# Design review: a nanobody against mRNA interferase YafQ

The target is mRNA interferase YafQ from Pseudomonadota.

Target sequence: MARSVSLTNQFKRDIKKQAVQLATPQWIEVMNCLINALPMPAKYHNHPLKGEWVGCMDCHIKPDLVLIYEFDGDDELILHRLGSHSELSIA

Starting nanobody, numbered sequentially along its chain: QVQLQESGGGLVQAGGSLRLSCAVSGITNIILLMYWYRQAPGKQRELVAIISIGGSTDYADSAKGRFTISRDNTKNTVYLQMDNLKPEDTAVYYCNALGLIGPYWGQGTQVTVSS

Predicted complex (target, then binder):
């Protein structure tokens, strides 16, 4: 079954800046995979984060567009941040 | 299924005002961004205004100072207030929503501005 989705306040602030990039096949494919628990294609470099983001995942929707997200149990997807690596202060 | 229905278009004299509405129904997921686009005969569709889920707005240069986008989250409705209309604003106006899974488009509402 599809996961419920929650957005952080920081994600809501991030989203406007990225509006043009979100209306793309890459965004749609990634969201479908995360919401419906489908295998994520390798091209998105989905991987766990460390340090302050431990427990969260990094997904490269595009080379210059990173999604930081987290699963809370089996049923919930939390979207934390959206932006470039430098904007999000990650490697 | 998500459906968008525009209303409020029509014929208006130059210098007049119209308020467009976009009612969103059938929502099963979060709507992240709402847009107004327009397309005049023989021209490409162009962005007019954006409003984000957090309430931030942005406008095309041709709309700044004359058009205002707003959102009523309790009604799932987005508005475009268009003031000081000019004949070059004549177009079909489209509402567009970007959800988590995909974009959704309305069918459009005609705005005609006579001189």
């Amino acid at each position: 079954m599809a996961r419920s989705v929650s957005l952080t306040n920081q994600f809501k602030r991030d989203i406007k800046k990225q509006a043009v990039q979100l209306a793309t096949p890459q965004w749609i494919e990634v969201m479908n995979c995360l919401i419906n628990a489908l295998p994520m294609p390798a091209k998105y470099h989905n991987h766990p984060l460390k340090g302050e983001w431990v427990g969260c995942m990094d997904c490269h929707i595009k080379p210059d567009l990173v999604l930081i997200y987290e699963f809370d149990g089996d049923d919930e997807l939390i979207l934390h941040r959206l932006g470039s690596h430098s904007e999000l202060s990650i490697a | 299924q998500v459906q968008l229905q525009e209303s409020g278009g029509g014929l208006v004299q130059a210098g007049g005002s119209l308020r467009l509405s976009c009612a969103v129904s059938g929502i099963t997921n979060i709507i992240l961004l709402m847009y107004w686009y327009r397309q005049a005969p023989g021209k490409q569709r162009e962005l007019v205004a954006i409003i984000s889920i957090g309430g931030s707005t942005d406008y095309a240069d041709s709309a700044k100072g004359r058009f205002t986008i707003s959102r009523d989250n309790t009604k799932n409705t987005v508005y475009l207030q268009m003031d000081n209309l000019k004949p070059e604003d004549t177009a079909v106006y489209y509402c567009n929503a970007l959800g988590l899974i995909g974009p959704y488009w309305g069918q459009g509402t005609q705005v005609t501005v006579s001189s």

All structures and binding effects described here come from computation rather than measurement.

## 1. Leu32Met and Gly102Tyr

Against the target, the Leu32Met and Gly102Tyr mutant is predicted to perform worse than the starting nanobody, which remains the working design. Leu32 in CDR1 sits against a hydrophobic patch formed by target Leu7, Ile15 and Trp27, while Gly102 in CDR3 only grazes target Ile28. The mutant cannot be placed reliably, so its contacts are unknown. Flexible methionine may fit the patch less snugly, or tyrosine may crowd CDR3.

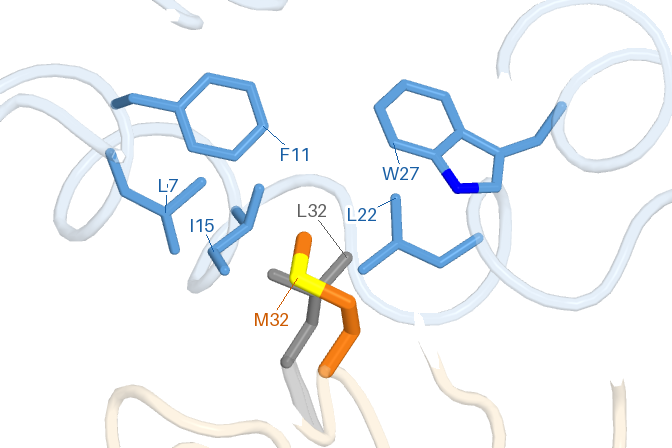
Leu32Met, with the old side chain in gray, the new one in orange and target residues, including Leu7, Ile15 and Trp27, in blue. Throughout, dashed lines are the polar contacts of just the one model drawn; the discussion ignores those that don't recur across predictions.

## 2. Leu98Met and Ile101Leu

Predicted affinity following Leu98Met and Ile101Leu turns out higher, and both CDR3 mutations enter the working design. Met98 keeps leucine's contact with target Leu22 and also reaches Ala23. Where Ile101 only brushes target Ile28 and Ile35, Leu101 settles against Met31, Asn32 and Ile35 on the same helix.

A longer side chain at 98 and a branch farther from the backbone at 101 plausibly improve the fit, though their contributions cannot be separated. The gain comes despite binder Leu32 losing target Trp27 and binder Pro103 losing target Ile28.

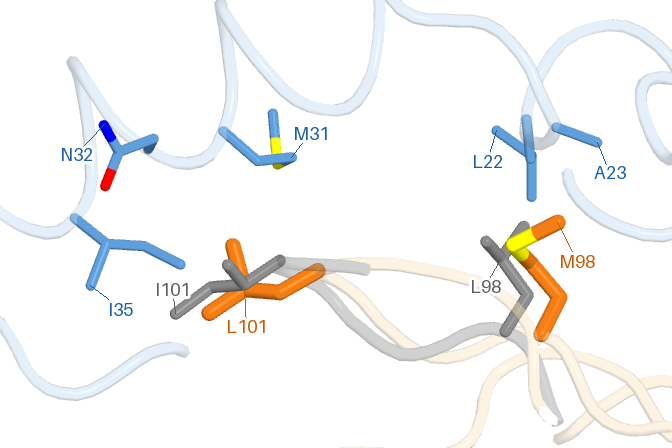
Ile101Leu and Leu98Met beside target Leu22, Ala23, Met31, Asn32 and Ile35.

## 3. Tyr35Thr, Gly54Leu and Gly102Met

Modelled binding with Tyr35Thr, Gly54Leu and Gly102Met worsens sharply, and the mutant is set aside. In the working design, Tyr35 of CDR1 rests on target Ala19, while Gly54 of CDR2 and Gly102 skim target Lys12 and Ile28, respectively. No dependable complex emerges for the mutant. Threonine may be too short to replace the aromatic ring, and either glycine replacement could restrict its loop.

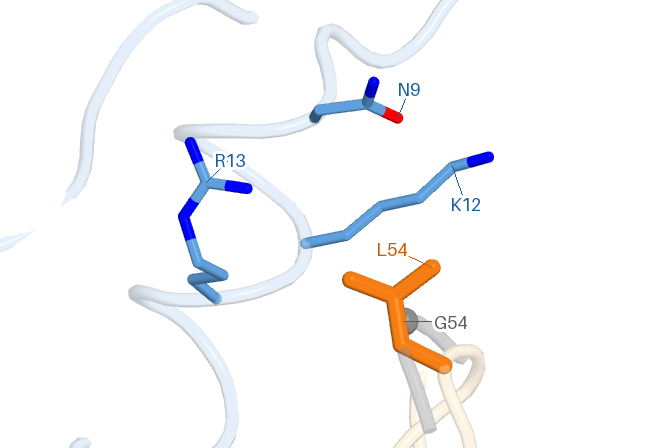
Gly54Leu with target Asn9, Lys12 and Arg13.

## 4. Leu32Phe and Thr57Arg

According to the prediction, Leu32Phe and Thr57Arg make the binder much worse at holding the target, so neither is kept. Leu32 now lies against target Ile15 and Leu22, and Thr57 in CDR2 hydrogen-bonds through its backbone to target Lys16. The mutant's placement is uncertain. A rigid ring may be too bulky at 32, and arginine would bring a positive charge close to that lysine.

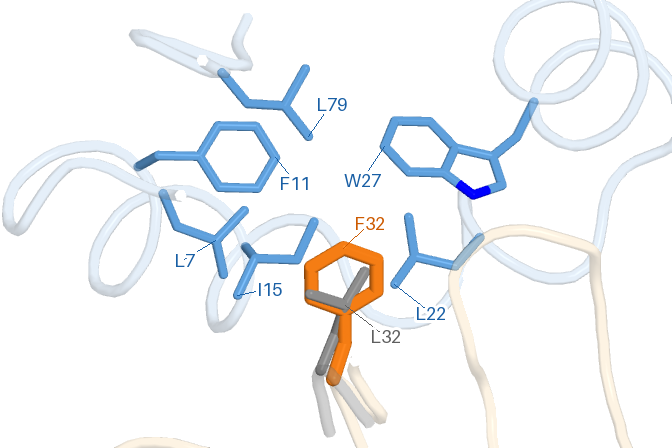
Leu32Phe among target residues including Phe11, Ile15, Leu22 and Trp27.

## 5. Leu33His and Leu101Ile

The Leu33His and Leu101Ile mutant is expected to perform far worse than the working design, which stands. Leu33 in CDR1 covers target Ala19 and Leu22, and Leu101 meets target Met31, Asn32 and Ile35; neither replacement has trustworthy contacts. Polar histidine may suit the nonpolar patch poorly, while the return to isoleucine may undo the helix packing gained in mutant 2.

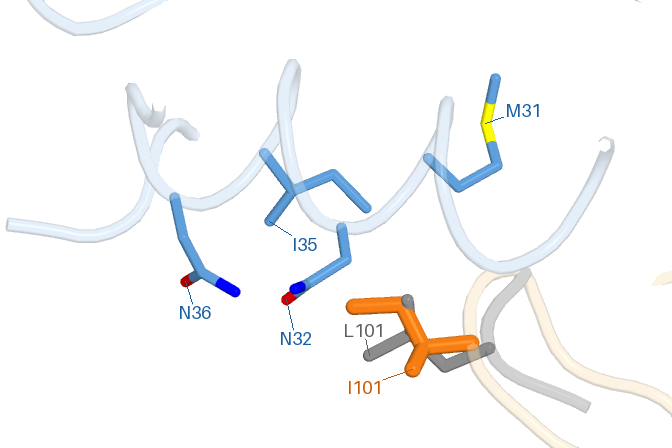
Leu101Ile next to target Met31, Asn32, Ile35 and Asn36.

## 6. Ile30Pro, Leu32Ile and Ser56Lys

Computed affinity after Ile30Pro, Leu32Ile and Ser56Lys is much lower, leaving the working design unchanged. Before mutation, Ile30 in CDR1 touches Val5 and Leu7 on a target strand, Leu32 meets target Ile15 and Leu22, and Ser56 in CDR2 lies against target Lys16.

With no convincing bound structure, several explanations remain open. Proline constrains the backbone, isoleucine moves a branch closer to it, and a lysine at 56 could repel the target's lysine.

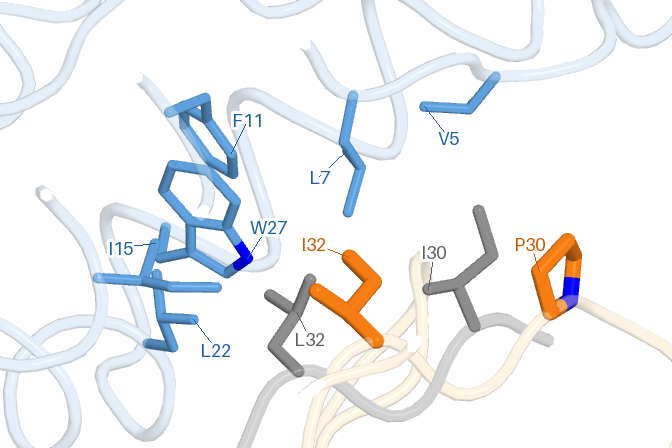
Leu32Ile and Ile30Pro near target Val5, Leu7, Ile15 and Leu22.

## 7. Leu33Met and Gly102Ile

Predicted binding with Leu33Met and Gly102Ile falls steeply, and both are dropped. Leu33's contacts with target Ala19 and Leu22, and Gly102's slight touch on target Ile28, give way to an unresolved interface. Methionine preserves hydrophobic character, so suspicion leans toward the branched residue replacing glycine, but the pair does not isolate it.

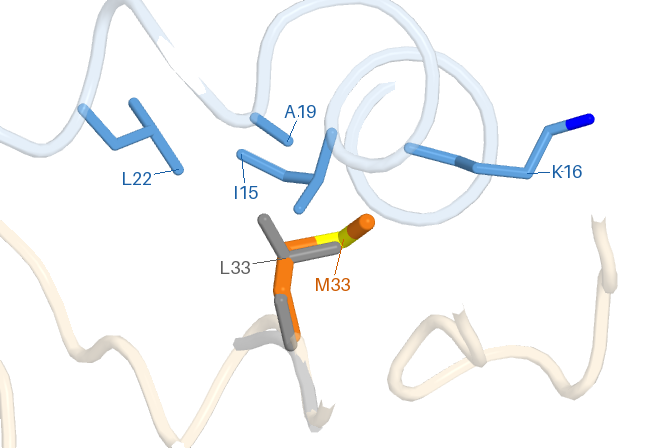
Leu33Met, laid onto the working design's pose, with target Ile15, Lys16, Ala19 and Leu22.

## 8. Leu33Tyr, Ile53Gln and Gly102Trp

In the prediction, Leu33Tyr, Ile53Gln and Gly102Trp leave the binder far less able to hold the target, and none is adopted. Ile53 in CDR2 ordinarily leans on target Leu7 and Lys12, with Leu33 on target Ala19 and Leu22 and Gly102 near target Ile28. The new contacts cannot be read with confidence. Polar groups at two hydrophobic positions could be costly, as could the bulk of tryptophan.

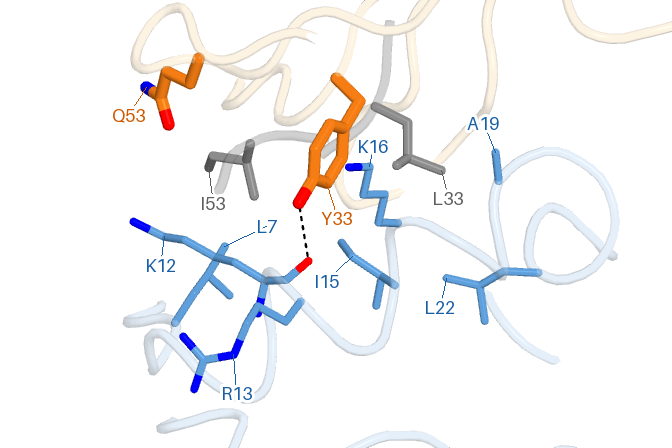
Leu33Tyr and Ile53Gln with target residues including Leu7, Lys12, Ala19 and Leu22.

## 9. Met98Val and Gly102Ala

Against YafQ, the Met98Val and Gly102Ala mutant performs far worse in the model, so the working design stays. Met98 spans target Leu22 and Ala23, which the shorter valine may fail to reach, although no reliable complex confirms this. Gly102 hardly engages target Ile28, yet every mutant replacing it so far has lost ground. It may permit a tight fit or a backbone shape that even alanine disturbs.

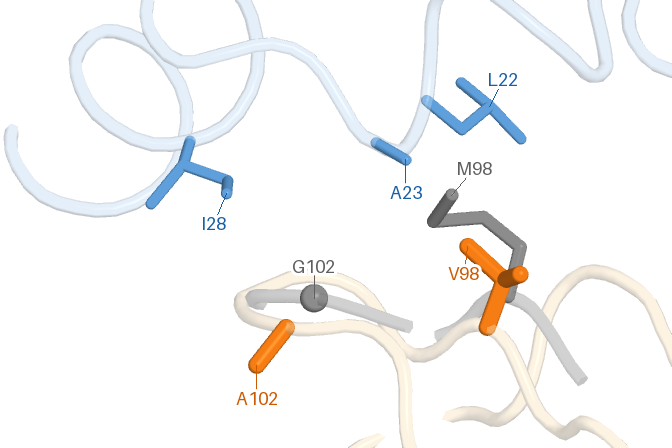
Met98Val and Gly102Ala beside target Leu22, Ala23 and Ile28.

## 10. Ile30Pro and Gly54Leu

Predicted affinity following Ile30Pro and Gly54Leu turns out much higher, and both join the working design. Leu54 lies along target Lys12 and Arg13, where glycine scarcely reaches Lys12; the long carbon chains of these charged residues can offer leucine a nonpolar surface. Pro30 retains target Leu7 but gives up Val5. Elsewhere, binder Ile53 loses target Leu7 and binder Met98 loses target Ala23.

Contacts alone hardly explain so large a gain, and proline may help by stiffening CDR1. Each mutation appears in an earlier losing mutant, 3 or 6, which suggests that its companions there were the problem or that these two work best together.

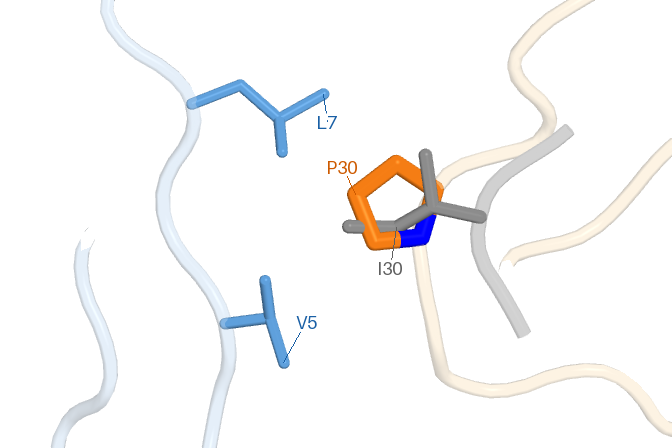
Ile30Pro next to target Val5 and Leu7.

## 11. Leu32Arg and Gly102Ser

Computed binding with Leu32Arg and Gly102Ser worsens greatly, and neither is carried forward. Leu32 sits on target Ile15 and Leu22, while Gly102 lightly touches target Leu22 and Ile28. The mutant has no well-defined position on the target. Burying arginine's charge among hydrophobic residues is a likely penalty, and the loss of glycine may add to it.

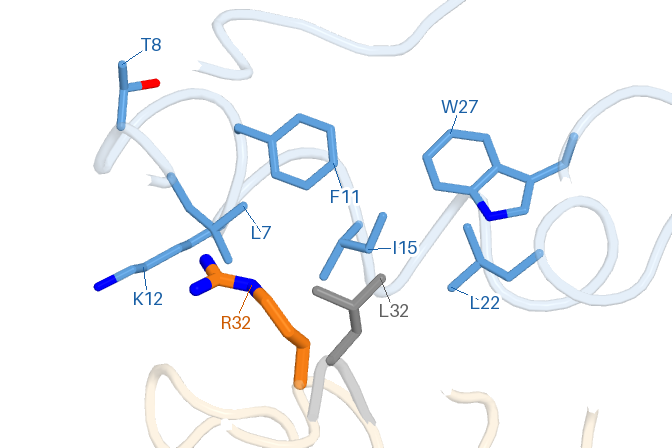
Leu32Arg, laid onto the working design's pose, near target Leu7, Ile15, Leu22 and Trp27.

## 12. Leu32Ile and Leu101Trp

Leu32Ile and Leu101Trp are predicted to make the binder much worse at holding YafQ, so both leucines stay. Leu32 contacts target Ile15 and Leu22, and Leu101 contacts target Met31, Asn32 and Ile35, but where their replacements sit is unclear. Both new residues are hydrophobic, which points to shape: isoleucine branches differently, and tryptophan may be too large to lie against the helix.

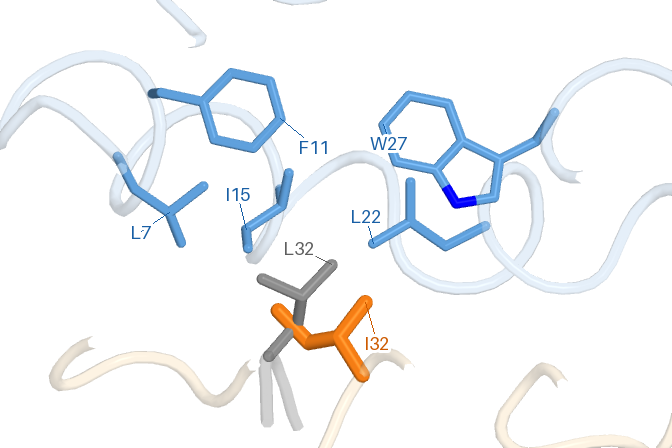
Leu32Ile among target Leu7, Phe11, Ile15, Leu22 and Trp27.

## 13. Leu33Phe, Leu54Gly and Leu100Ile

The Leu33Phe, Leu54Gly and Leu100Ile mutant is predicted to perform about on par with the working design and does not replace it. Phe33 extends leucine's contacts with target Lys16 and Ala19 to Ile15 and Leu22. In CDR3, Ile100 keeps target Val5, Ile35 and a backbone hydrogen bond to Trp27, and adds Met31. Binder Asn29 and Pro30 both gain contact with target Val5, with Asn29 also hydrogen-bonding to its backbone.

Meanwhile, Gly54 surrenders the packing on target Lys12 and Arg13, binder Leu32 loses target Ile15, and binder Ser56 loses a hydrogen bond to target Lys16. The gains and losses appear to cancel.

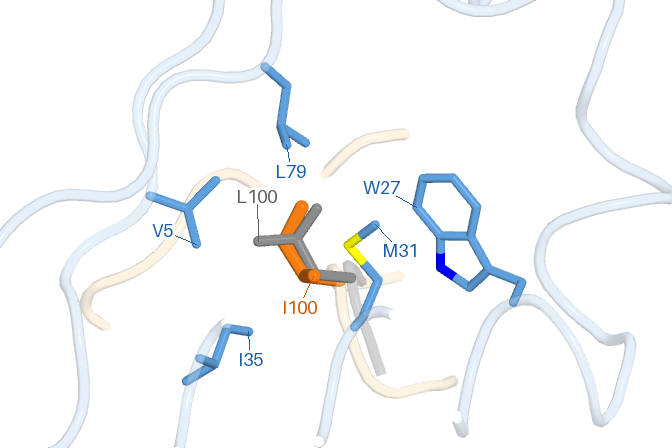
Leu100Ile with target Val5, Trp27, Met31, Ile35 and Leu79.

## 14. Leu33Phe, Thr57Ala and Leu100Ile

Modelled affinity after Leu33Phe, Thr57Ala and Leu100Ile comes out higher, and all three pass into the working design. Phe33 again adds target Ile15 and Leu22, Ile100 adds target Met31, and binder Asn29 and Pro30 make the same gains at target Val5. Ala57 has no steady contact, and the hydrogen bonds from binder positions 56 and 57 to target Lys16 are both gone.

Unlike mutant 13, this one keeps Leu54 and the contact between binder Leu32 and target Ile15. That plausibly lets the broader packing pay off, though Thr57Ala also differs and may contribute.

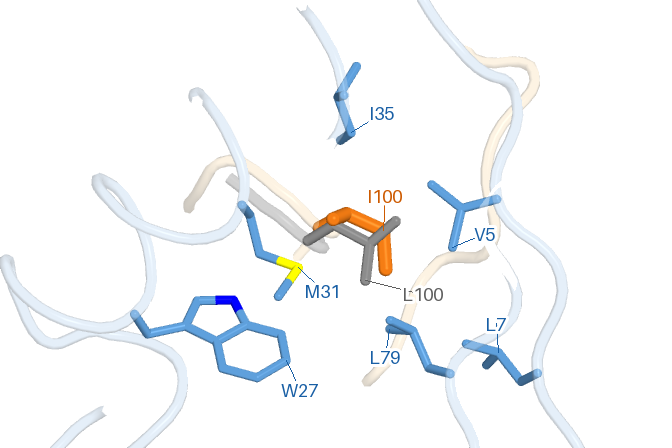
Leu100Ile beside target residues including Val5, Leu7, Trp27, Met31 and Ile35.

## 15. Tyr35Phe and Ser56Tyr

Predicted binding with Tyr35Phe and Ser56Tyr deteriorates sharply, and the working design is retained. The mutant docks differently. Binder position 35 moves from a faint touch on target Ala19 to packing on target Ile35, and position 56 leaves target Lys16 for Thr24 and Pro25. These contacts belong to another arrangement and do not supplement the old one, which the larger residue at 56 or the missing hydroxyl at 35 may disfavor.

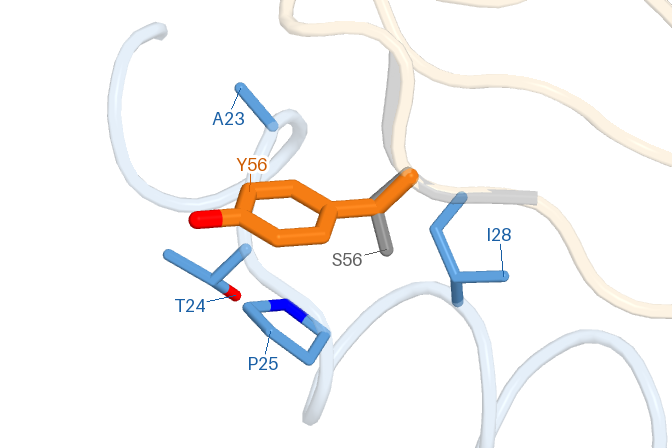
Ser56Tyr, with the old binder laid onto the new pose, near target Ala23, Thr24, Pro25 and Ile28.

## 16. Asn29Leu, Leu54Gly and Ile100Leu

According to the prediction, Asn29Leu, Leu54Gly and Ile100Leu greatly weaken the binder's hold, and none is kept. The mutant yields no credible complex, so the old contacts are the only guide. Leucine's side chain cannot hydrogen-bond to the backbone of target Val5 as asparagine's can, and glycine cannot cover target Lys12, Arg13 and Lys16 as Leu54 does. Leu100 may also give up target Met31. These losses could well compound.

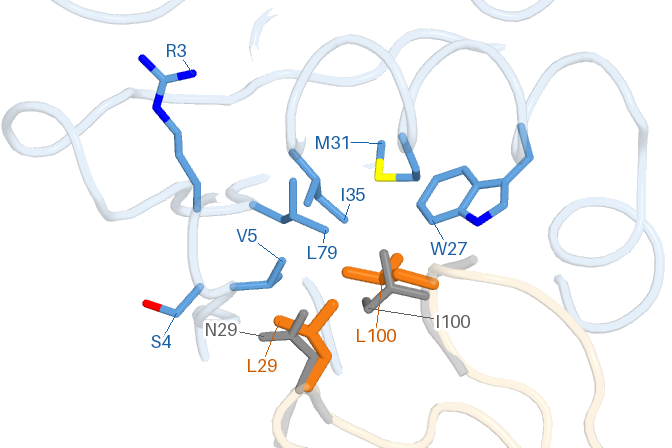
Ile100Leu and Asn29Leu, laid onto the working design's pose, near target Val5, Trp27, Met31 and Ile35.

## The final design and what YafQ wants from a binder

The best design overall is mutant 14, predicted to bind far better than the starting nanobody through a confidently modelled interface. It carries Ile30Pro, Leu33Phe, Gly54Leu, Thr57Ala, Leu98Met, Leu100Ile and Ile101Leu.

Final sequence: QVQLQESGGGLVQAGGSLRLSCAVSGITNPILFMYWYRQAPGKQRELVAIISILGSADYADSAKGRFTISRDNTKNTVYLQMDNLKPEDTAVYYCNAMGILGPYWGQGTQVTVSS

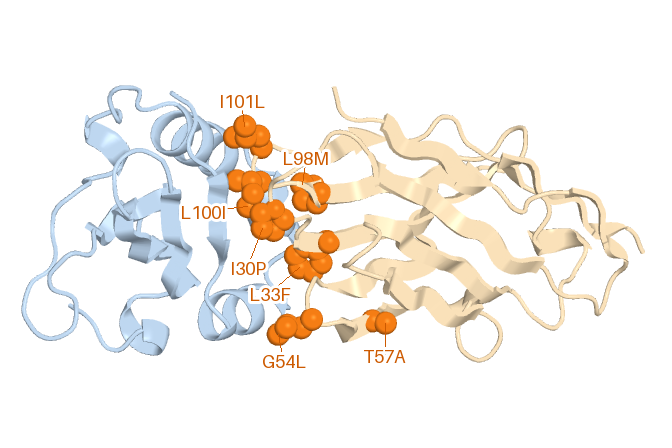
The whole final complex, with the target in pale blue, the binder in pale orange and side chains that differ from the start as orange spheres.

The predictions favor closely fitted hydrophobic side chains on all three loops. In CDR1, that means leucine at 32 on target Ile15 and Leu22, and phenylalanine at 33 across target Ile15, Lys16, Ala19 and Leu22. Proline at 30 covers target Val5 and Leu7, while asparagine at 29 supplies a hydrogen bond to that strand. In CDR2, aliphatic Ile53 and Leu54 and a small Ser56 lie along the target's Lys12, Arg13 and Lys16. In CDR3, a long Met98 reaches target Leu22 and Ala23, Ile100 bridges target Val5, Met31 and Ile35 while its backbone bonds to Trp27, and Leu101 fits target Met31, Asn32 and Ile35.

Because every mutant combines mutations, the cautions about individual binder positions are inferences. The predictions favor leaving Leu32, Tyr35 and Gly102 alone, even though the last two contribute little direct contact. They lean against polar rings at 33, glutamine at 53, valine at 98 and tryptophan at 101, and against bulky or positively charged residues at 56 and 57, beside target Lys16.